Side-chain changes in a nanobody modelled against a Chloroflexia glutaredoxin

Target, a glutaredoxin family protein from a Chloroflexia bacterium: MPNMQSKPILYTQADCAESAKVRSWLTDHGIDFTERDASADVEAAQTLAATGTFATPLLVTEKTKVLGFRPEALEVALQLSG

Starting nanobody (VHH): QVQLVESGGGLVQAGGSLKVSCAASGRTLSGYDMAWFRQAPGKEREFVSGIFRSGMIVYADSVKGRFTISRDNTKNTVSLQMDSLKPEDTAVYYCAAIYYDDDDEYTRQILEYWGQGTQVTVSS

Predicted starting complex, target first:
Amino acid sequence: MPNMQSKPILYTQADCAESAKVRSWLTDHGIDFTERDASADVEAAQTLAATGTFATPLLVTEKTKVLGFRPEALEVALQLSG
Amino acid sequence: QVQLVESGGGLVQAGGSLKVSCAASGRTLSGYDMAWFRQAPGKEREFVSGIFRSGMIVYADSVKGRFTISRDNTKNTVSLQMDSLKPEDTAVYYCAAIYYDDDDEYTRQILEYWGQGTQVTVSS
């Protein structure tokens, strides 16, 4: 089933290989998402910092957050089925 | 391994200034994102300011216009200049260094290094 939740938000930063891995993974899985570059967007960076970390990539869904490139966690957070 | 040591904390009257510094040893901090957090007694640790490896700087709204973060790669330090201090700025200030990933595609680590903190006390 397609995901009926609001679009996930991916917080990234420039020149971050881990951010690029998550972006590519989401694209390869056909996930419709919003990307916020925390290294260029002060409001995005403030929102990221409010989670208690200053780290990217962070994928935020309605139910959970996934820090880093963790495919199993991303699948769970996005309610993907095999 | 990176060791982070904060210094420069102390007691200051409201309206005064202090500069806290975070010195790294073991590795250079170029390429790391750096941040300051603080924790007051009975409260959760909160973000104060950060500087991304790109050079972009972020401040929490409560300190914006009063605090200035800077990085000196030559001295391998990150500093926080704190002006117009208020009693509510009283806290232990922690330096954090964040390193993402290495070139190995199967390594998926985000490494967070924290100092032990430096006490800042602002009296009225």

The site ran across the target's Gln13 to Lys21, Ala38 to Ala49, the Gly52 to Thr56 loop, and Leu67 to Pro71. In the starting model, the binder's Ala35, Phe47, Phe52 and Val58 surrounded target Phe54, while CDR3 reached toward Cys16, Lys21 and Leu67. Numbering is sequential along each chain, not by an antibody scheme.

All structures and binding outcomes here were computed, and none was checked by experiment. Each candidate was built on, and compared with, the best design so far, called the incumbent. Changed residues are always the binder's.

1. With threonine in place of both Ile110 and Glu112, the binder was predicted to track the incumbent closely. Thr110 kept contact with target Leu67 but lost Gly68. Glu112 had only grazed target Thr53 and Ala55, so there was probably little to lose there. The starting design stayed.

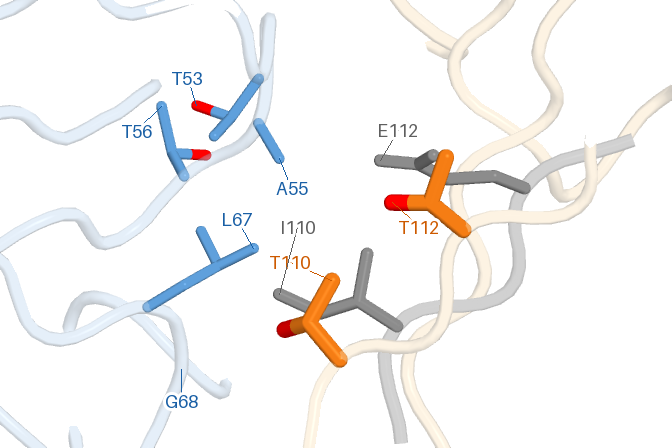
Threonine in place of Ile110 and Glu112 near target Thr53, Ala55, Leu67 and Gly68, with old side chains gray, new ones orange and target residues blue. Dashes in these pictures mark polar contacts in a single prediction; a bond that most other predictions lack is treated as absent in the text.

2. Threonine in place of Arg108 made the nanobody a better predicted binder. The arginine had hardly reached target Glu18 and Phe69. Threonine sat against Glu18, hydrogen-bonded to Lys21 and formed a backbone-to-backbone hydrogen bond with Phe69. A small polar side chain probably let CDR3 settle closer. This candidate became the incumbent.

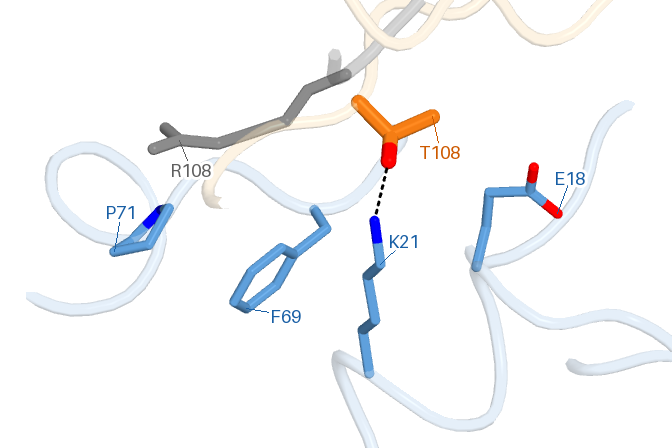
Threonine in place of Arg108, with target Glu18, Lys21 and Phe69.

3. Tyrosine in place of Ser54 appeared detrimental to predicted binding. The serine had just brushed target Ser39, whereas the tyrosine lay against Asp15 and hydrogen-bonded to its backbone. Those added contacts did not explain the decline, and Ser54 was kept.

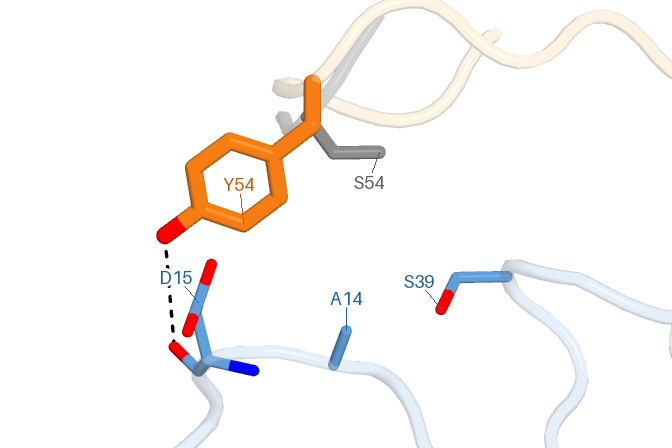
Tyrosine in place of Ser54, with target Ala14, Asp15 and Ser39.

4. The binder bearing phenylalanine in place of Met56 was predicted to stick far better than the incumbent. Methionine had covered target Ser39, Ala40 and Val42, and the ring added Asp41. A broad, rigid face probably suited this stretch better than a flexible chain. Binder Arg53 also gained a hydrogen bond to the target's Asp15 backbone, although Thr108 lost its bond to Lys21. Phe56 was carried forward along with Thr108.

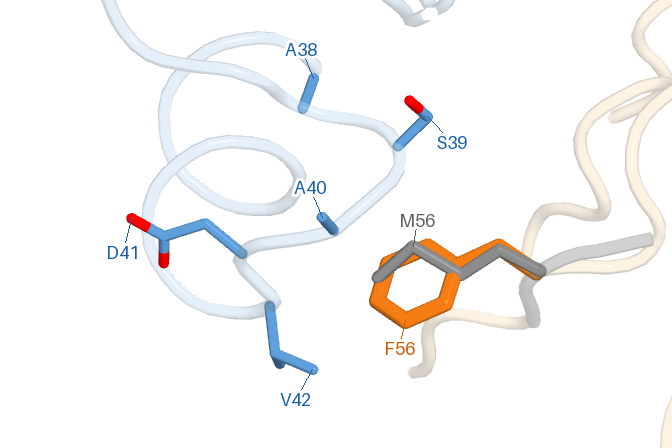
Phenylalanine in place of Met56, with target Ala38 through Val42.

5. With methionine in place of Phe56 and serine in place of Thr108, the binder was expected to underperform the incumbent. Position 56 lost target Asp41 again. Ser108 still touched target Glu18 but lacked the hydrogen bond Thr108 had by then made to it. The previous candidate made the missing ring the likelier cause, though this pair could not prove that. Neither change was kept.

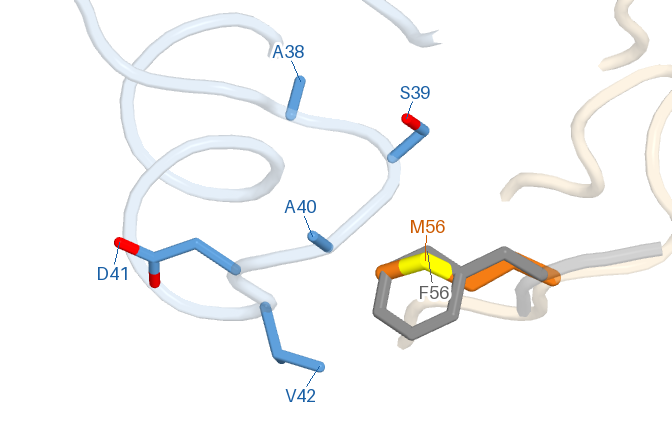
Methionine in place of Phe56, with target Ala38 through Val42.

6. Valine in place of Asp33, together with leucine in place of Asp102, gave a poorer predicted binder. Val33 traded a hydrogen bond to target Gln13 for nonpolar contact with Phe54. Leu102 removed a negative charge near target Glu18 but found no lasting partner. The lost hydrogen bond may have outweighed any relief from repulsion. Both aspartates stayed.

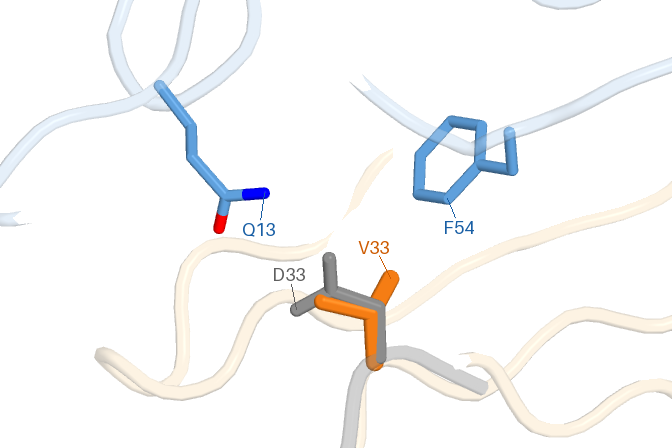
Valine in place of Asp33, with target Gln13 and Phe54.

7. Leucine in place of Phe52 appeared severely detrimental to modelled binding. The ring had spanned target Gln13, Ala38, Ser39, Ala45 and Phe54, and leucine fell short of both alanines. Binder Arg53 and Tyr100 also lost their hydrogen bonds to target Asp15 and Gln13, respectively, suggesting that the ring helped seat the wider interface. Phe52 was retained.

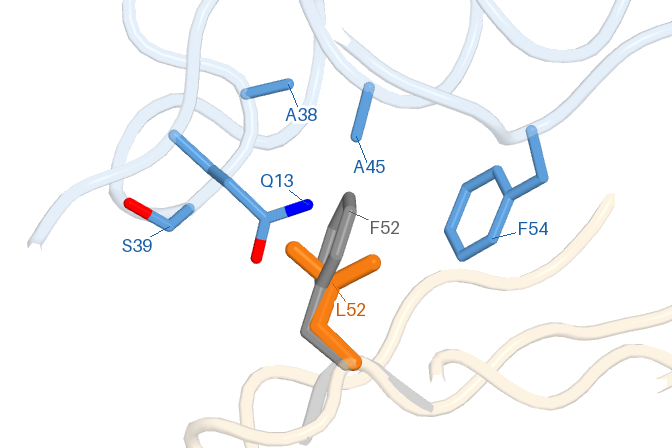
Leucine in place of Phe52, with target Gln13, Ala38, Ser39, Ala45 and Phe54.

8. The binder bearing aspartate in place of Tyr106 was predicted to stick about as well as the incumbent. The tyrosine had no stable contact, and the aspartate only skimmed target Lys21 and Phe69. Binder Glu105 gained a backbone hydrogen bond to Lys21, but position 106 itself seemed peripheral. The incumbent stood.

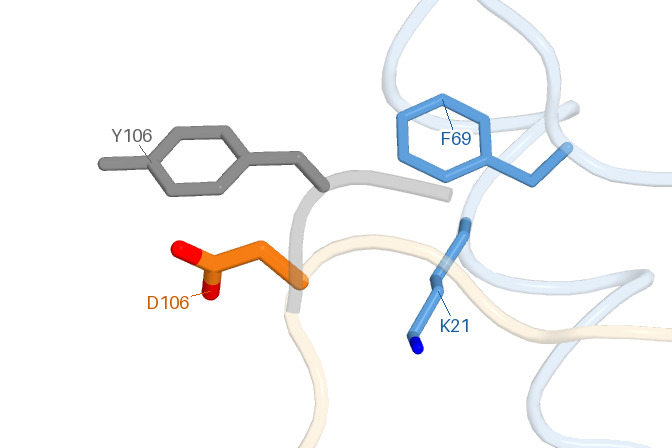
Aspartate in place of Tyr106, with target Lys21 and Phe69.

9. Given glutamate in place of Tyr106 and valine in place of Glu112, the binder was expected to fall behind the incumbent. Glu106 made only glancing contact with target Phe69 and Pro71. In this incumbent Glu112 hydrogen-bonded to target Thr53, which valine's side chain could not do, and binder Arg53 also lost its bond to Asp15. Since an acid at 106 had been tolerated, valine was the more plausible cause, though it was not tested alone. The pair was dropped.

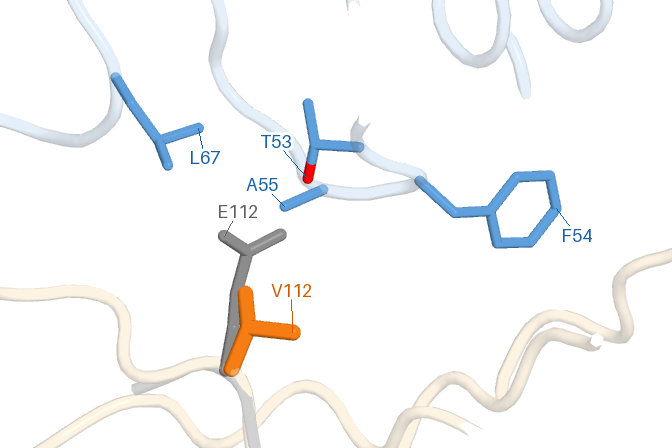
Valine in place of Glu112, with target Thr53, Phe54, Ala55 and Leu67.

10. Tyrosine in place of Asp33, with valine in place of Asp102, made a far poorer predicted binder. No reliable bound arrangement emerged, so there were no new contacts to read. A bulky ring may not have fitted where Asp33 had bonded to target Gln13, but that remained a guess. Neither change went forward.

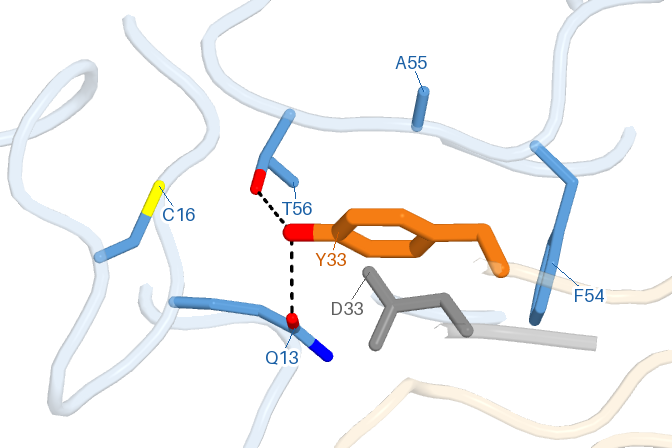
Tyrosine in place of Asp33, with target Gln13, Cys16, Phe54 and Thr56.

11. Tyrosine in place of Asp102 appeared inconsequential for predicted binding. It removed the like charge near target Glu18 and rested against Ala17, with no clear benefit. Because Asp102 proved dispensable here, the declines in candidates 6 and 10 more likely came from position 33. The incumbent was unchanged.

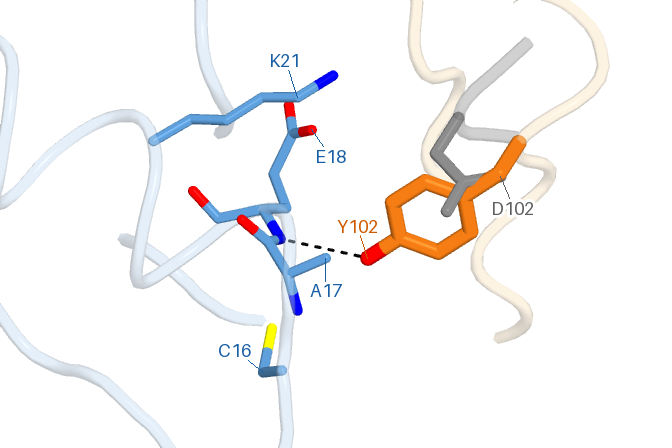
Tyrosine in place of Asp102, with target Cys16, Ala17, Glu18 and Lys21.

12. The binder bearing isoleucine in place of Phe52 was predicted to stick far worse than the incumbent. Isoleucine held on to target Ser39 and Phe54 but lost Gln13, Ala38 and Ala45, and binder Arg53 again let go of Asp15. As with leucine, hydrophobicity without the ring's reach was apparently not enough. Phe52 stayed.

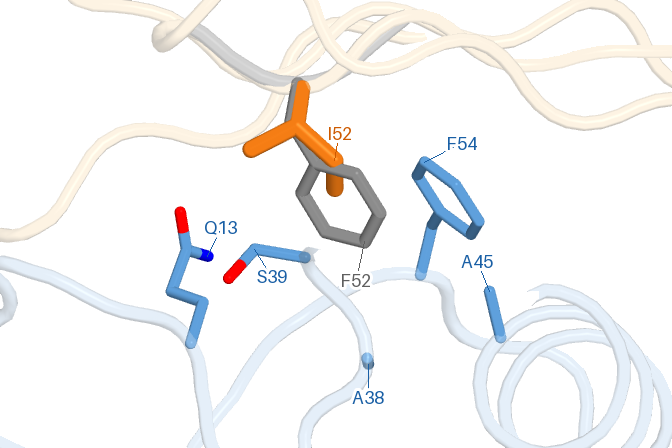
Isoleucine in place of Phe52, with target Gln13, Ala38, Ser39, Ala45 and Phe54.

13. With arginine in place of Phe56 and phenylalanine in place of Val58, the binder was expected to trail the incumbent by a wide margin. Arg56 touched target Ser39 and bonded to its backbone but abandoned Ala40 through Val42. Phe58 extended valine's contact with Ala45 to Ser39 and Val42. Binder Phe37 came off the target's Gly52 and Thr53, and Phe52 off Ala45, suggesting a shifted fit that a new salt bridge from binder Arg53 to Glu18 did not offset. Either change could have been responsible, and both were discarded.

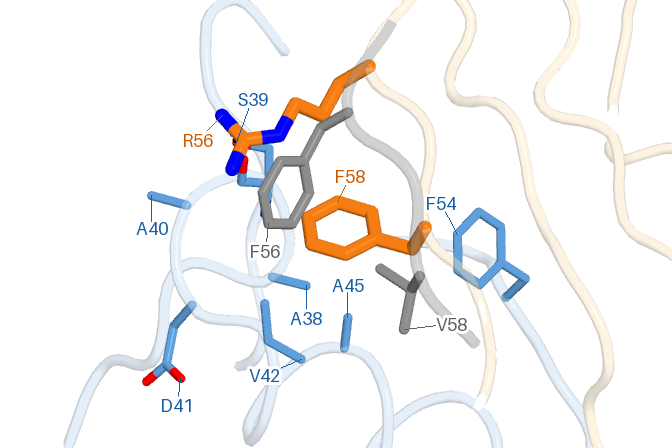
Arginine in place of Phe56 and phenylalanine in place of Val58, with target Ala38 through Val42, Ala45 and Phe54.

14. Isoleucine in place of Tyr59 made the nanobody a poorer predicted binder. The backbone hydrogen bond to target Gln46 survived, so the local contacts offered no explanation. Binder Arg53 lost its bond to Asp15, hinting at an indirect effect on CDR2. Tyr59 was kept.

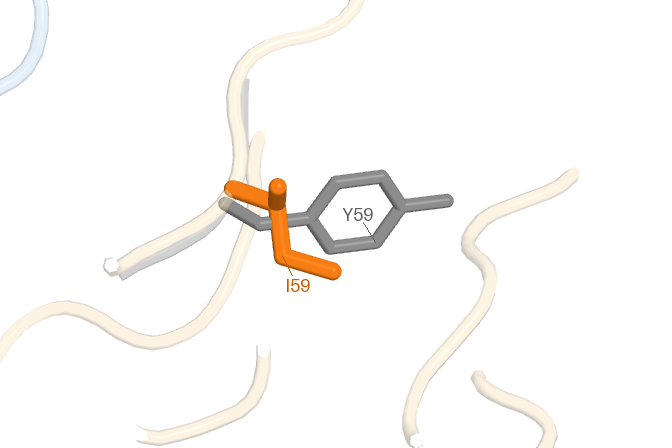
Isoleucine in place of Tyr59, with no target residue near enough to be drawn.

15. Glycine in place of Gln109, combined with leucine in place of Ile110, appeared beneficial to predicted binding. Gln109 had no consistent contact, whereas the glycine backbone hydrogen-bonded to target Glu18. Leu110 kept Leu67 and exchanged Gly68 for Ala55. Binder Arg45 and Tyr100 gained hydrogen bonds to the target's Gly52 backbone and Thr56, respectively. Glycine's flexibility and leucine's shape may have let CDR3 seat more snugly, but their contributions could not be separated. Both entered the incumbent.

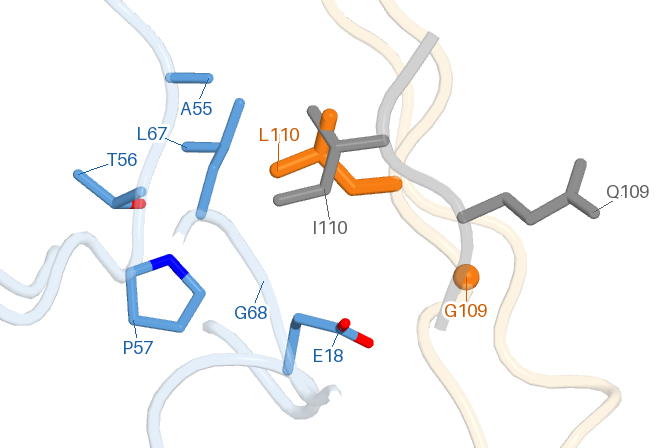
Glycine in place of Gln109 and leucine in place of Ile110, with target Glu18, Ala55, Leu67 and Gly68.

16. The binder bearing serine in place of Thr108 was predicted to stick about as well as the incumbent. Serine kept the hydrogen bond to target Glu18 but gave up contact with Gly68 through Arg70, including the backbone bond to Phe69. A small hydroxyl-bearing residue therefore seemed sufficient, which also pointed to Met56 as the problem in candidate 5. Thr108 stayed.

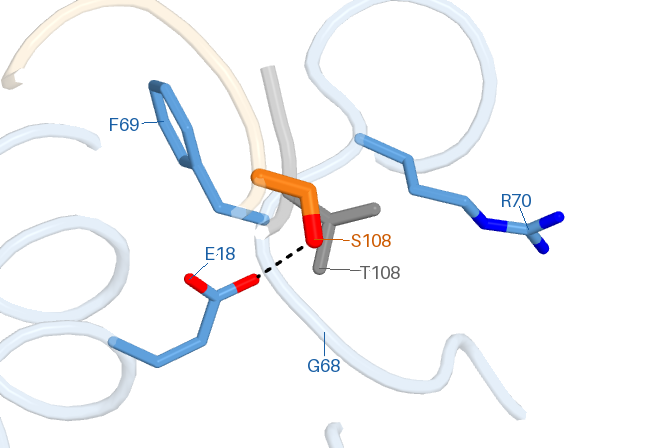
Serine in place of Thr108, with target Glu18, Gly68, Phe69 and Arg70.

The best design overall was candidate 15, carrying Phe56, Thr108, Gly109 and Leu110. It had a confidently modelled interface and was predicted to bind far better than the start.

Final sequence: QVQLVESGGGLVQAGGSLKVSCAASGRTLSGYDMAWFRQAPGKEREFVSGIFRSGFIVYADSVKGRFTISRDNTKNTVSLQMDSLKPEDTAVYYCAAIYYDDDDEYTTGLLEYWGQGTQVTVSS

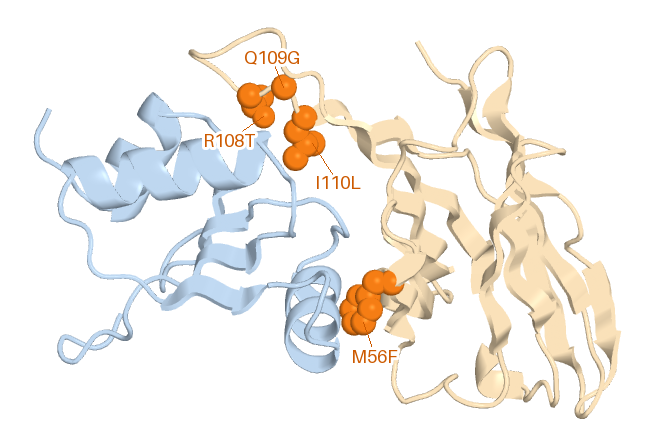
The final complex, with the target pale blue, the binder pale orange and side chains that differ from the start as orange spheres.

For this target, the predictions favored aromatic rings at two CDR2 positions: Phe52, reaching from target Gln13 and Ala38 to Phe54, and Phe56, covering Ser39 through Val42. In CDR3 they favored threonine or serine at 108 beside target Glu18, and the Gly109 and Leu110 pair facing Glu18, Ala55 and Leu67. Less directly, they supported keeping Asp33 and Glu112 as hydrogen-bond partners for target Gln13 and Thr53. Binder Phe37, Phe47, Ile98 and Tyr100 also lined the interface but were never varied.

The predictions argued against leucine or isoleucine at 52, methionine at 56, Arg56 paired with Phe58, tyrosine at 54, isoleucine at 59 and arginine at 108. Single changes at 102 and 106 made little difference, and a new contact alone was no guarantee of better predicted binding.